# Nanobody design against an Alcaligenes phage tail assembly protein

Target, a phage tail assembly protein from Alcaligenes: MKDETIQKQTPVTTQPGQVELDTPIKRGADVITHVQLRKPKSGELRGLNLANLANLDVSSLIKLIPRISQPALVEQEVANLDPADLTALGVEVATFLAPKKLQQDFQ

Starting nanobody, numbered sequentially: QVQLQESGGGLVEAGGSLRLSCLGSGLDFLLYIMGWFRQAPGKEREFVASISINGRNINYADSVKGRFTISRDNAKNTVYLQMSSLKPEDTAVYYCAGQGLFEPRVWGQGTQVTVSS

The two are predicted to dock like this:
């Protein structure tokens, strides 16, 4: 049954770092519908600019996401994402870079 | 830079509800921690609610827990404060605020909420 009223204020249904893709990634017969990101370690940021990542720089996200995604994506898959999906993943990356004290000090 | 504009304030009876909106403008809105503060006459501005960049970390002042809900819709560059079970003590000017990773805090101009007994 398709009750649009129930779906208008759907709460967040993914785990921290997880994004449900608007446009799933196809790998032959397999379909990736969800991507889980973990917090990168400093070594996994090698070669990347933190300020660029924090501002959703596309080139930086294409390089970082393969290093921290489950299932592990390749750069071509990240480069071919729906822009809305790349943005959602980038927001999770930016959230990982934000110190916890930033929100605490906001209050 | 980011600019914030509140709306939705007004006069409401105790026990009633209001929904405040905060429209952000600027390219970086989706990268801000967002929140609501309020200031009653003769008092200091006080924290009401905050929501993290990805929307998953939400905090409330004890005085509003269970009655107010903060949410954000990044596609619309908007943060909401759903207020219910309103009390005369909730009467204040409500301010939207945003905090970017590397930027000073930004404030809206405020919207008046008046709760009559």
């Amino acid at each position: 049954m398709k009750d649009e009223t129930i779906q208008k204020q759907t709460p967040v249904t993914t785990q921290p770092g997880q994004v449900e893709l608007d446009t799933p990634i196809k790998r032959g017969a397999d379909v990736i519908t969800h991507v889980q990101l973990r917090k990168p370690k400093s070594g996994e940021l090698r070669g990347l600019n933190l300020a660029n990542l924090a501002n959703l720089d596309v080139s930086s996200l294409i390089k970082l996401i393969p290093r921290i995604s489950q299932p592990a994506l390749v750069e071509q898959e990240v480069a071919n994402l729906d822009p809305a999906d790349l943005t959602a993943l980038g927001v999770e990356v930016a959230t990982f870079l934000a110190p916890k004290k930033l929100q605490q000090d906001f209050q | 830079q980011v600019q914030l504009q509140e709306s939705g304030g007004g006069l409401v009876e105790a026990g009633g509800s209001l929904r405040l909106s905060c429209l952000g403008s600027g390219l970086d809105f989706l990268l801000y921690i967002m929140g609501w503060f309020r200031q009653a006459p003769g008092k200091e501005r006080e924290f009401v609610a905050s929501i993290s960049i990805n929307g998953r970390n939400i905090n409330y002042a004890d005085s509003v827990k269970g009655r107010f809900t903060i949410s954000r819709d990044n596609a619309k560059n908007t943060v909401y404060l759903q207020m219910s079970s309103l009390k005369p003590e909730d009467t204040a000017v409500y301010y939207c605020a945003g905090q970017g990773l590397f930027e000073p805090r930004v404030w809206g101009q405020g919207t008046q909420v008046t709760v009559s007994s």

All structures and binding effects were computed, and none was measured experimentally.

(1) The first candidate carried I53R+L101I+R105M. In CDR2, Ile53 had grazed the target helix around Thr95. In CDR3, Leu101 had rested on target Ala54 and Ala98, while Arg105 had contacted target Phe106 and hydrogen-bonded to its backbone and that of Asp105. The candidate was predicted to bind much worse than the start. No reliable pose emerged, so the cause could not be traced.

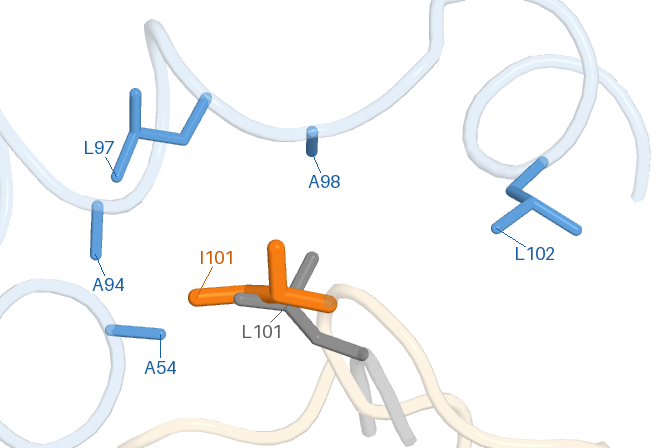
L101I near target Ala54 and Ala98, with the old side chain gray, the new one orange and target residues blue. In every panel, a dashed line is a polar contact in that particular model; the text follows the consensus of the predictions, so the two can differ.

(2) S52W+G100R enlarged CDR2 Ser52 and CDR3 Gly100, which had lightly touched target Gln103 and Leu102, respectively. The pair was predicted to weaken binding. Trp52 lay against target Thr95 and Gln103, hydrogen-bonding to the former, and Arg100 bonded to target Asn55. However, binder Ser50 lost its hydrogen bond to target Gln103, and disturbances of this kind may have outweighed the gains.

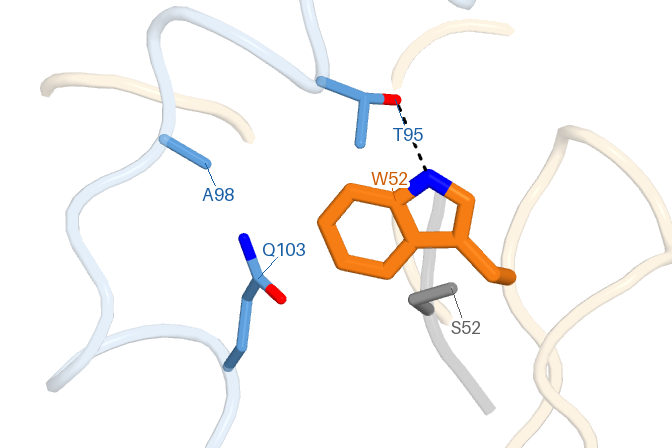
S52W beside target Thr95, Ala98 and Gln103.

(3) G100P+L101N altered CDR3 where it brushed target Leu102 and covered Ala54 and Ala98. Predicted binding was essentially unchanged, and the starting design was retained. Asn101 kept both alanine contacts and hydrogen-bonded to the target Ala94 backbone, while binder Asn59 lost target Gln107. Position 101 thus appeared to tolerate a polar side chain.

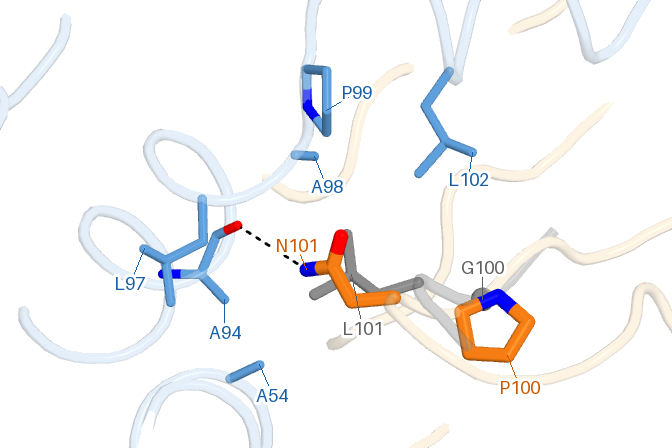
G100P+L101N near target Ala54, Ala94, Ala98 and Leu102.

(4) N54M+R56Q+N59G replaced polar CDR2 residues. Asn54 had hydrogen-bonded to target Glu92 and Thr95, and Asn59 to target Gln107. Arg56 had formed a salt bridge with target Glu92 and hydrogen bonds to Thr14, Gln15 and Gln18. This candidate was predicted to bind worse. Met54 settled against target Val91, but Gln56 and Gly59 made only faint contact. Removing so many polar interactions together probably accounted for the decline.

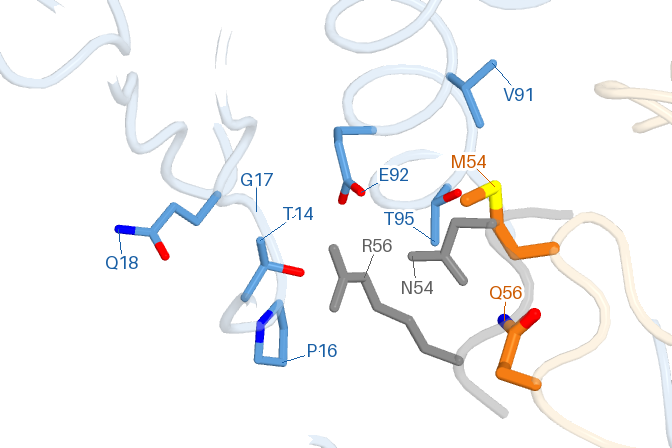
N54M+R56Q near target Thr14, Val91, Glu92 and Thr95.

(5) In L30Q+I51L+R56N, CDR1 Leu30 had lain against target Leu56 and Val91, CDR2 Ile51 had skimmed target Gln103, and Arg56 had linked target Glu92 to the Thr14 region. The candidate was predicted to bind about as well as the start and was not adopted. Gln30 kept only target Val91, and Asn56 formed none of the arginine's bonds. Those bonds seemed dispensable here, perhaps offset by new contacts of binder Ile53 with target Thr95 and binder Phe102 with target Ala54.

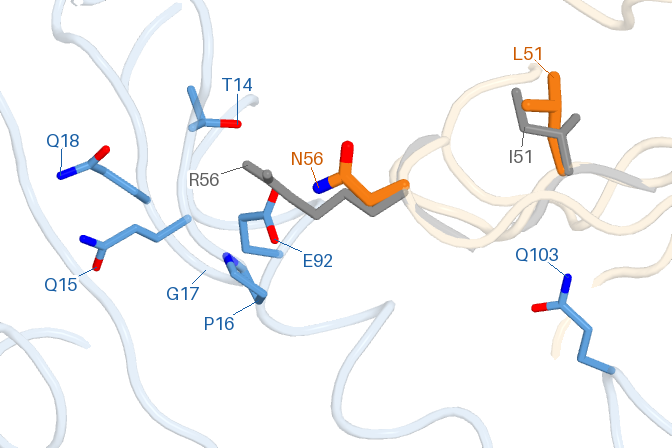
I51L+R56N near target Thr14, Glu92 and Gln103.

(6) I53M+G55L changed CDR2 at Ile53, loosely adjacent to target Val91, Ala94, Thr95 and Ala98, and at Gly55, which had no stable partner. The pair was predicted to strengthen binding and became the best design so far. Met53 remained in light contact, whereas Leu55 met target Gln9, as did binder Ile51, Ser71 and Arg72. This added patch near the target's N-terminus may have compensated for binder Asn54 losing target Thr95.

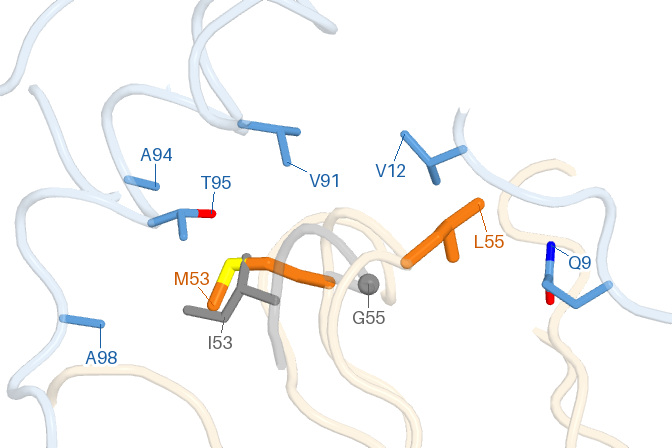
I53M+G55L near target Gln9, Val91, Ala94 and Thr95.

(7) F102V+R105I removed the CDR3 ring resting on target Ala54 and the arginine bonded to the backbone of target Asp105 and Phe106. Against the best design so far, it was predicted to bind much worse. Val102 found no lasting partner, and Ile105 touched target Phe106 without hydrogen bonds. Shorter reach and the loss of a hydrogen-bond donor were both plausible causes.

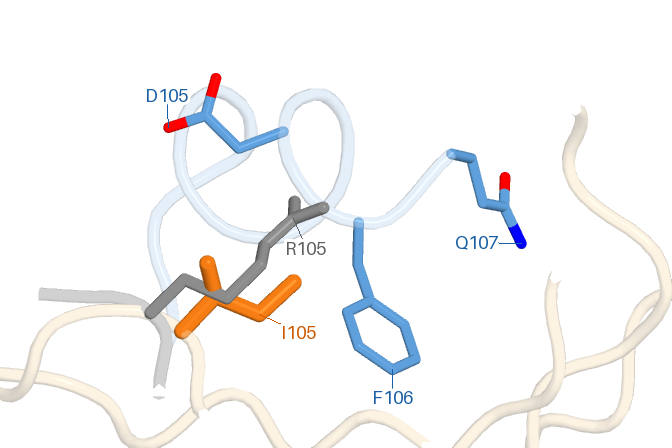
R105I beside target Asp105, Phe106 and Gln107.

(8) G100R+P104G changed CDR3 Gly100, in marginal contact with target Leu102, and Pro104, which had no regular contact. The candidate was predicted to bind better, and both changes were carried forward. Arg100 hydrogen-bonded to target Asn55 and the Ala54 backbone, while Gly104 stayed clear of the target. Since G100R had also appeared in candidate 2, its value probably depended on context, possibly a loop made more flexible by glycine.

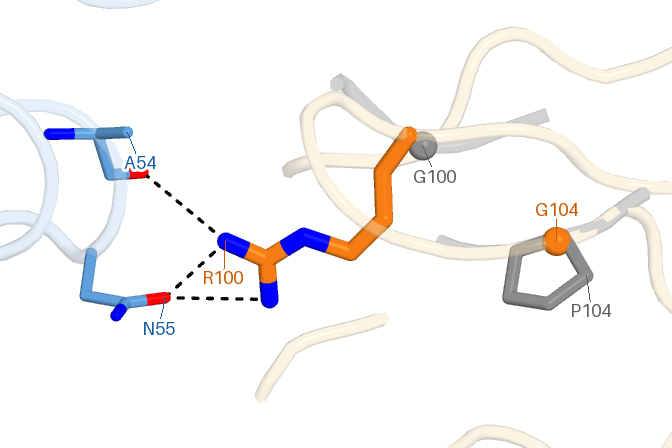
G100R+P104G with target Ala54 and Asn55.

(9) L30V+R56Q shortened CDR1 Leu30, which contacted target Val91, and replaced CDR2 Arg56, which held target Glu92 and the stretch from Val12 to Gln18. These changes were predicted to weaken binding. Val30 preserved its contact, but Gln56 kept only a hydrogen bond to target Thr14. The lost arginine interactions may have mattered here, although candidate 5 had tolerated their absence.

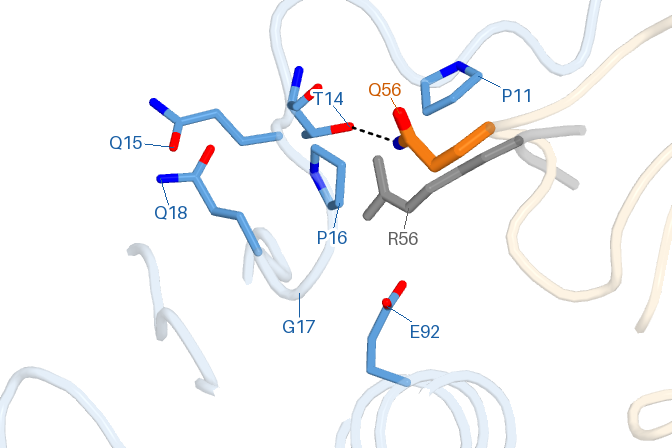
R56Q near target Thr14, Gln15, Gln18 and Glu92.

(10) Y32F+S52W+L101V involved all three CDRs. Tyr32 had lacked a steady partner, Ser52 had grazed target Gln103, and Leu101 had leaned on target Leu97. The candidate was predicted to bind much better and became the best design so far. In a shifted pose, Phe32 covered target Ala94, Thr95, Ala98 and Leu102. Trp52 lay over target Thr95 and Ala98 and hydrogen-bonded to Gln103, while Val101 met target Ala54. Broad rings likely suited this surface of small side chains, but S52W had not sufficed in candidate 2, and no single change could be credited.

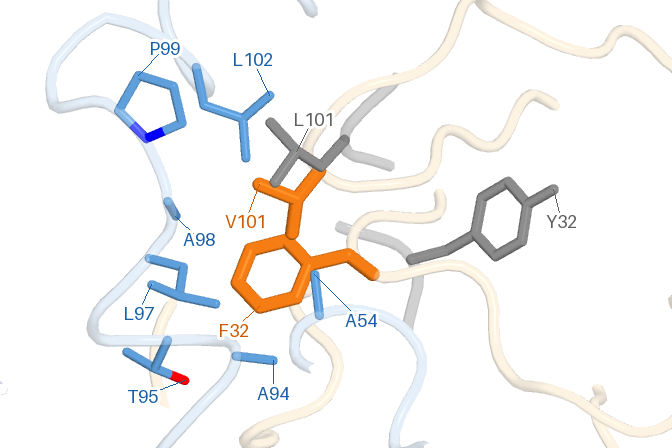
Y32F+L101V near target Ala54, Ala94, Thr95, Ala98 and Leu102.

(11) M53Y+F102L replaced CDR2 Met53, now against target Leu56 and Val91, and CDR3 Phe102, now spanning target Leu50, Ala51 and Ala54. The candidate was predicted to bind much worse. The pose moved, Tyr53 kept only target Val91, Leu102 of the binder disengaged, and Phe32 lost part of its footprint. Poorer shape matching at either nonpolar site could have been responsible.

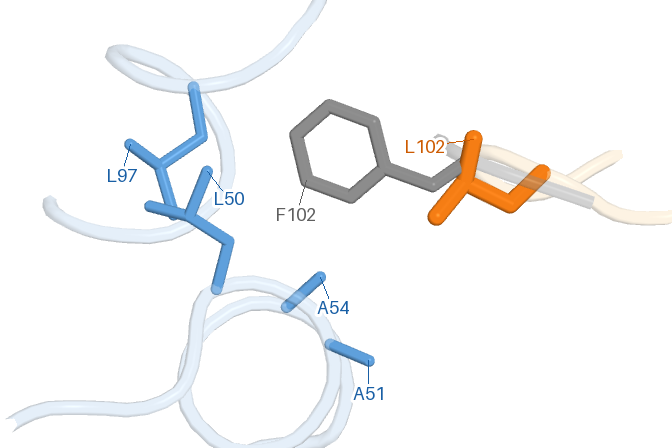
F102L beside target Leu50, Ala51, Ala54 and Leu97.

(12) N54K+F102V exchanged the CDR2 asparagine bonded to target Thr95 and the CDR3 ring on target Leu50, Ala51 and Ala54. Binding was predicted to weaken greatly. Lys54 formed a salt bridge with target Glu92, but the pose shifted, Val102 moved to target Asn55 and Leu56, and binder Phe32 left target Ala94 and Ala98. The new charge pair apparently could not replace the displaced packing.

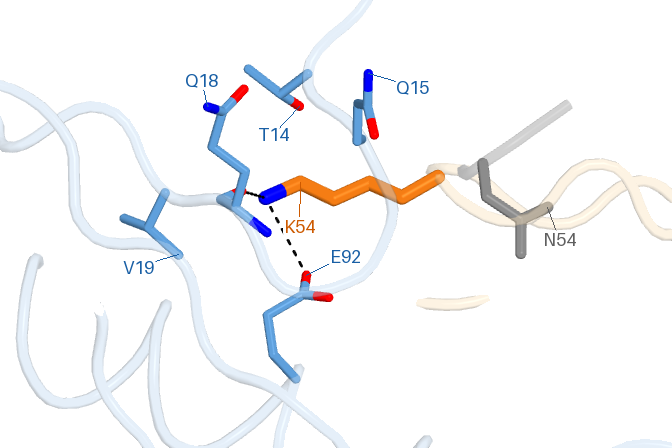
N54K near target Gln18 and Glu92, with the old binder superimposed on the new pose.

(13) M34Y+F102Q changed CDR1 Met34, at the fringe of target Phe106, and again Phe102 on the target's Leu50 patch. This candidate was predicted to bind worse. Tyr34 remained peripheral, and Gln102 only brushed target Leu50 and Ala51. A flexible polar side chain probably covered this hydrophobic patch less well than the ring.

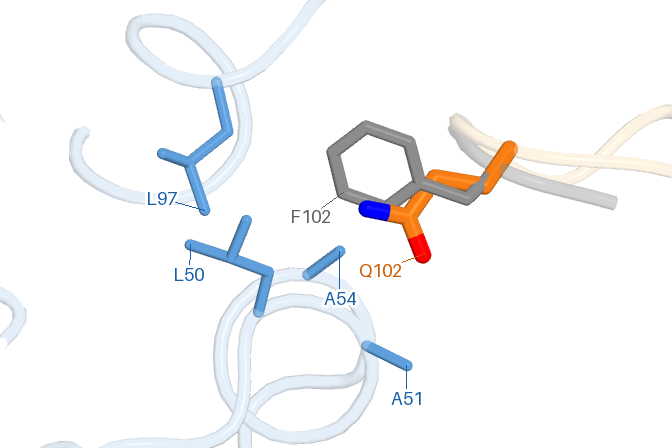
F102Q beside target Leu50, Ala51, Ala54 and Leu97.

(14) I33W+G98H added bulk at CDR1 Ile33, which rested against target Phe106, and CDR3 Gly98, which just reached it. The changes were predicted to weaken binding greatly. Trp33 contacted target Gln103 and Phe106 and bonded to the Leu102 backbone, while His98 added little. Binder Phe47 lost target Phe106 and Ser50 lost its bond to target Gln103, suggesting crowding in an already filled site.

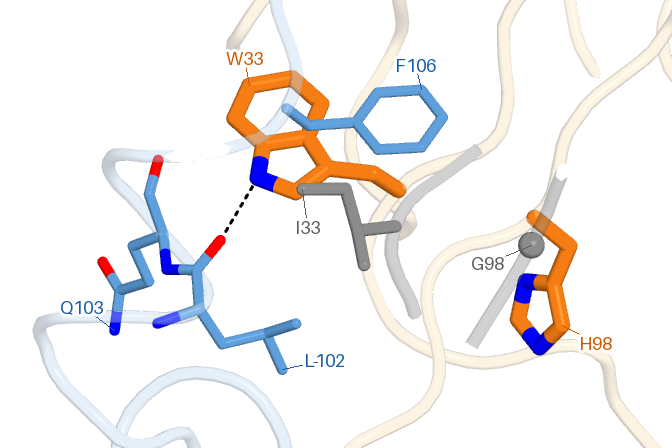
I33W+G98H near target Leu102, Gln103 and Phe106.

(15) F32V+W52L replaced the CDR1 and CDR2 rings that together covered target Ala94, Thr95, Ala98 and Leu102, with Trp52 also bonded to Gln103. The candidate was predicted to bind much worse. Val32 reached only target Leu102, and Leu52 only target Gln103, without a hydrogen bond. Hydrophobicity alone seemed insufficient, since the smaller residues left much of the helix uncovered.

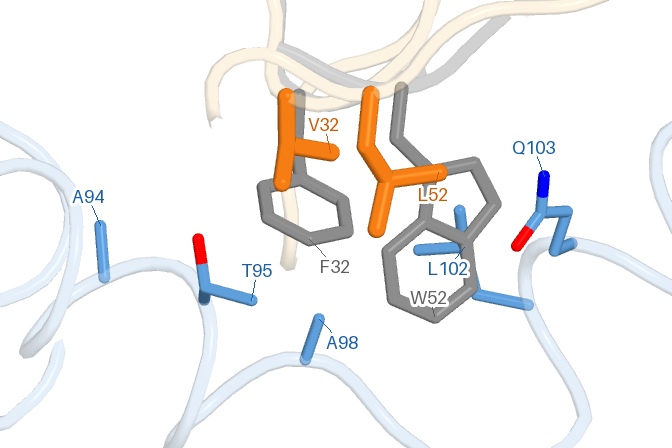
F32V+W52L near target Ala94, Thr95, Ala98, Leu102 and Gln103.

(16) Q99F+F102I altered CDR3 Gln99, which lay against target Phe106, and Phe102, which covered target Leu50, Ala51 and Ala54. A large weakening of binding was predicted. Phe99 contacted target Leu102 and Phe106, but Ile102 retained only target Ala51, and binder Ser50 lost its bond to target Gln103. The added ring apparently did not compensate for the one removed.

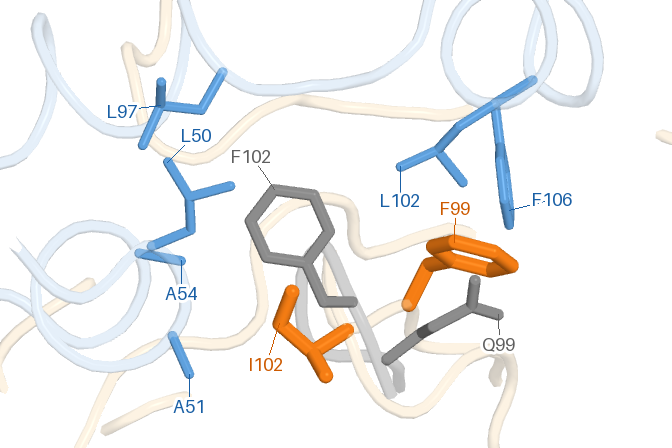
Q99F+F102I near target Leu50, Ala51, Ala54, Leu102 and Phe106.

Candidate 10 was the best overall, carrying Y32F+S52W+I53M+G55L+G100R+L101V+P104G. It was predicted to bind much better than the start, with a confidently modelled interface.

Final sequence: QVQLQESGGGLVEAGGSLRLSCLGSGLDFLLFIMGWFRQAPGKEREFVASIWMNLRNINYADSVKGRFTISRDNAKNTVYLQMSSLKPEDTAVYYCAGQRVFEGRVWGQGTQVTVSS

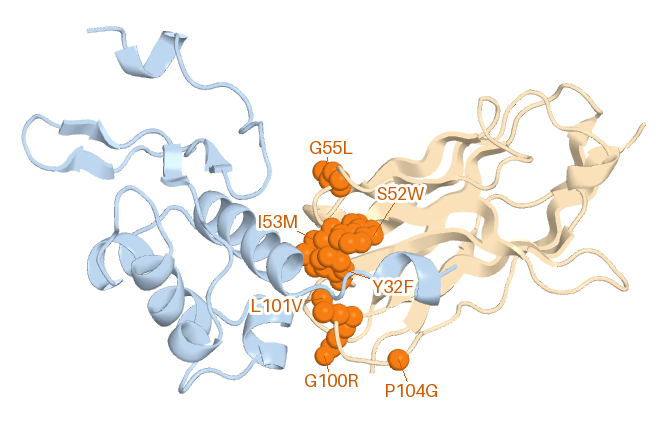
The final complex, with the target pale blue, the binder pale orange and side chains that differ from the start as orange spheres.

The predictions favored broad aromatic coverage of the target's helices: binder Phe32 and Trp52 over the Ala94 to Gln103 surface, and binder Phe102 over Leu50, Ala51 and Ala54. Every candidate replacing Phe102 was predicted to bind worse, although each carried another change. Nonpolar Met53 and Val101 extended the coverage to target Leu56, Val91 and Ala54. Target Phe106 was enclosed by binder Ile33, Phe37, Phe47, Ser50, Ala97, Gln99 and Arg105.

Among polar contacts, the predictions favored keeping Arg105 on the backbone of target Asp105 and Phe106, Ser50 and Trp52 on target Gln103, and Asn54 on target Thr95. Support for the salt bridge between Arg56 and target Glu92 was mixed, and Leu55 and Arg100 were not among the final design's main contacts. The predictions argued against shrinking the aromatic residues, adding bulk around target Phe106, or trading established packing for a new hydrogen bond or salt bridge.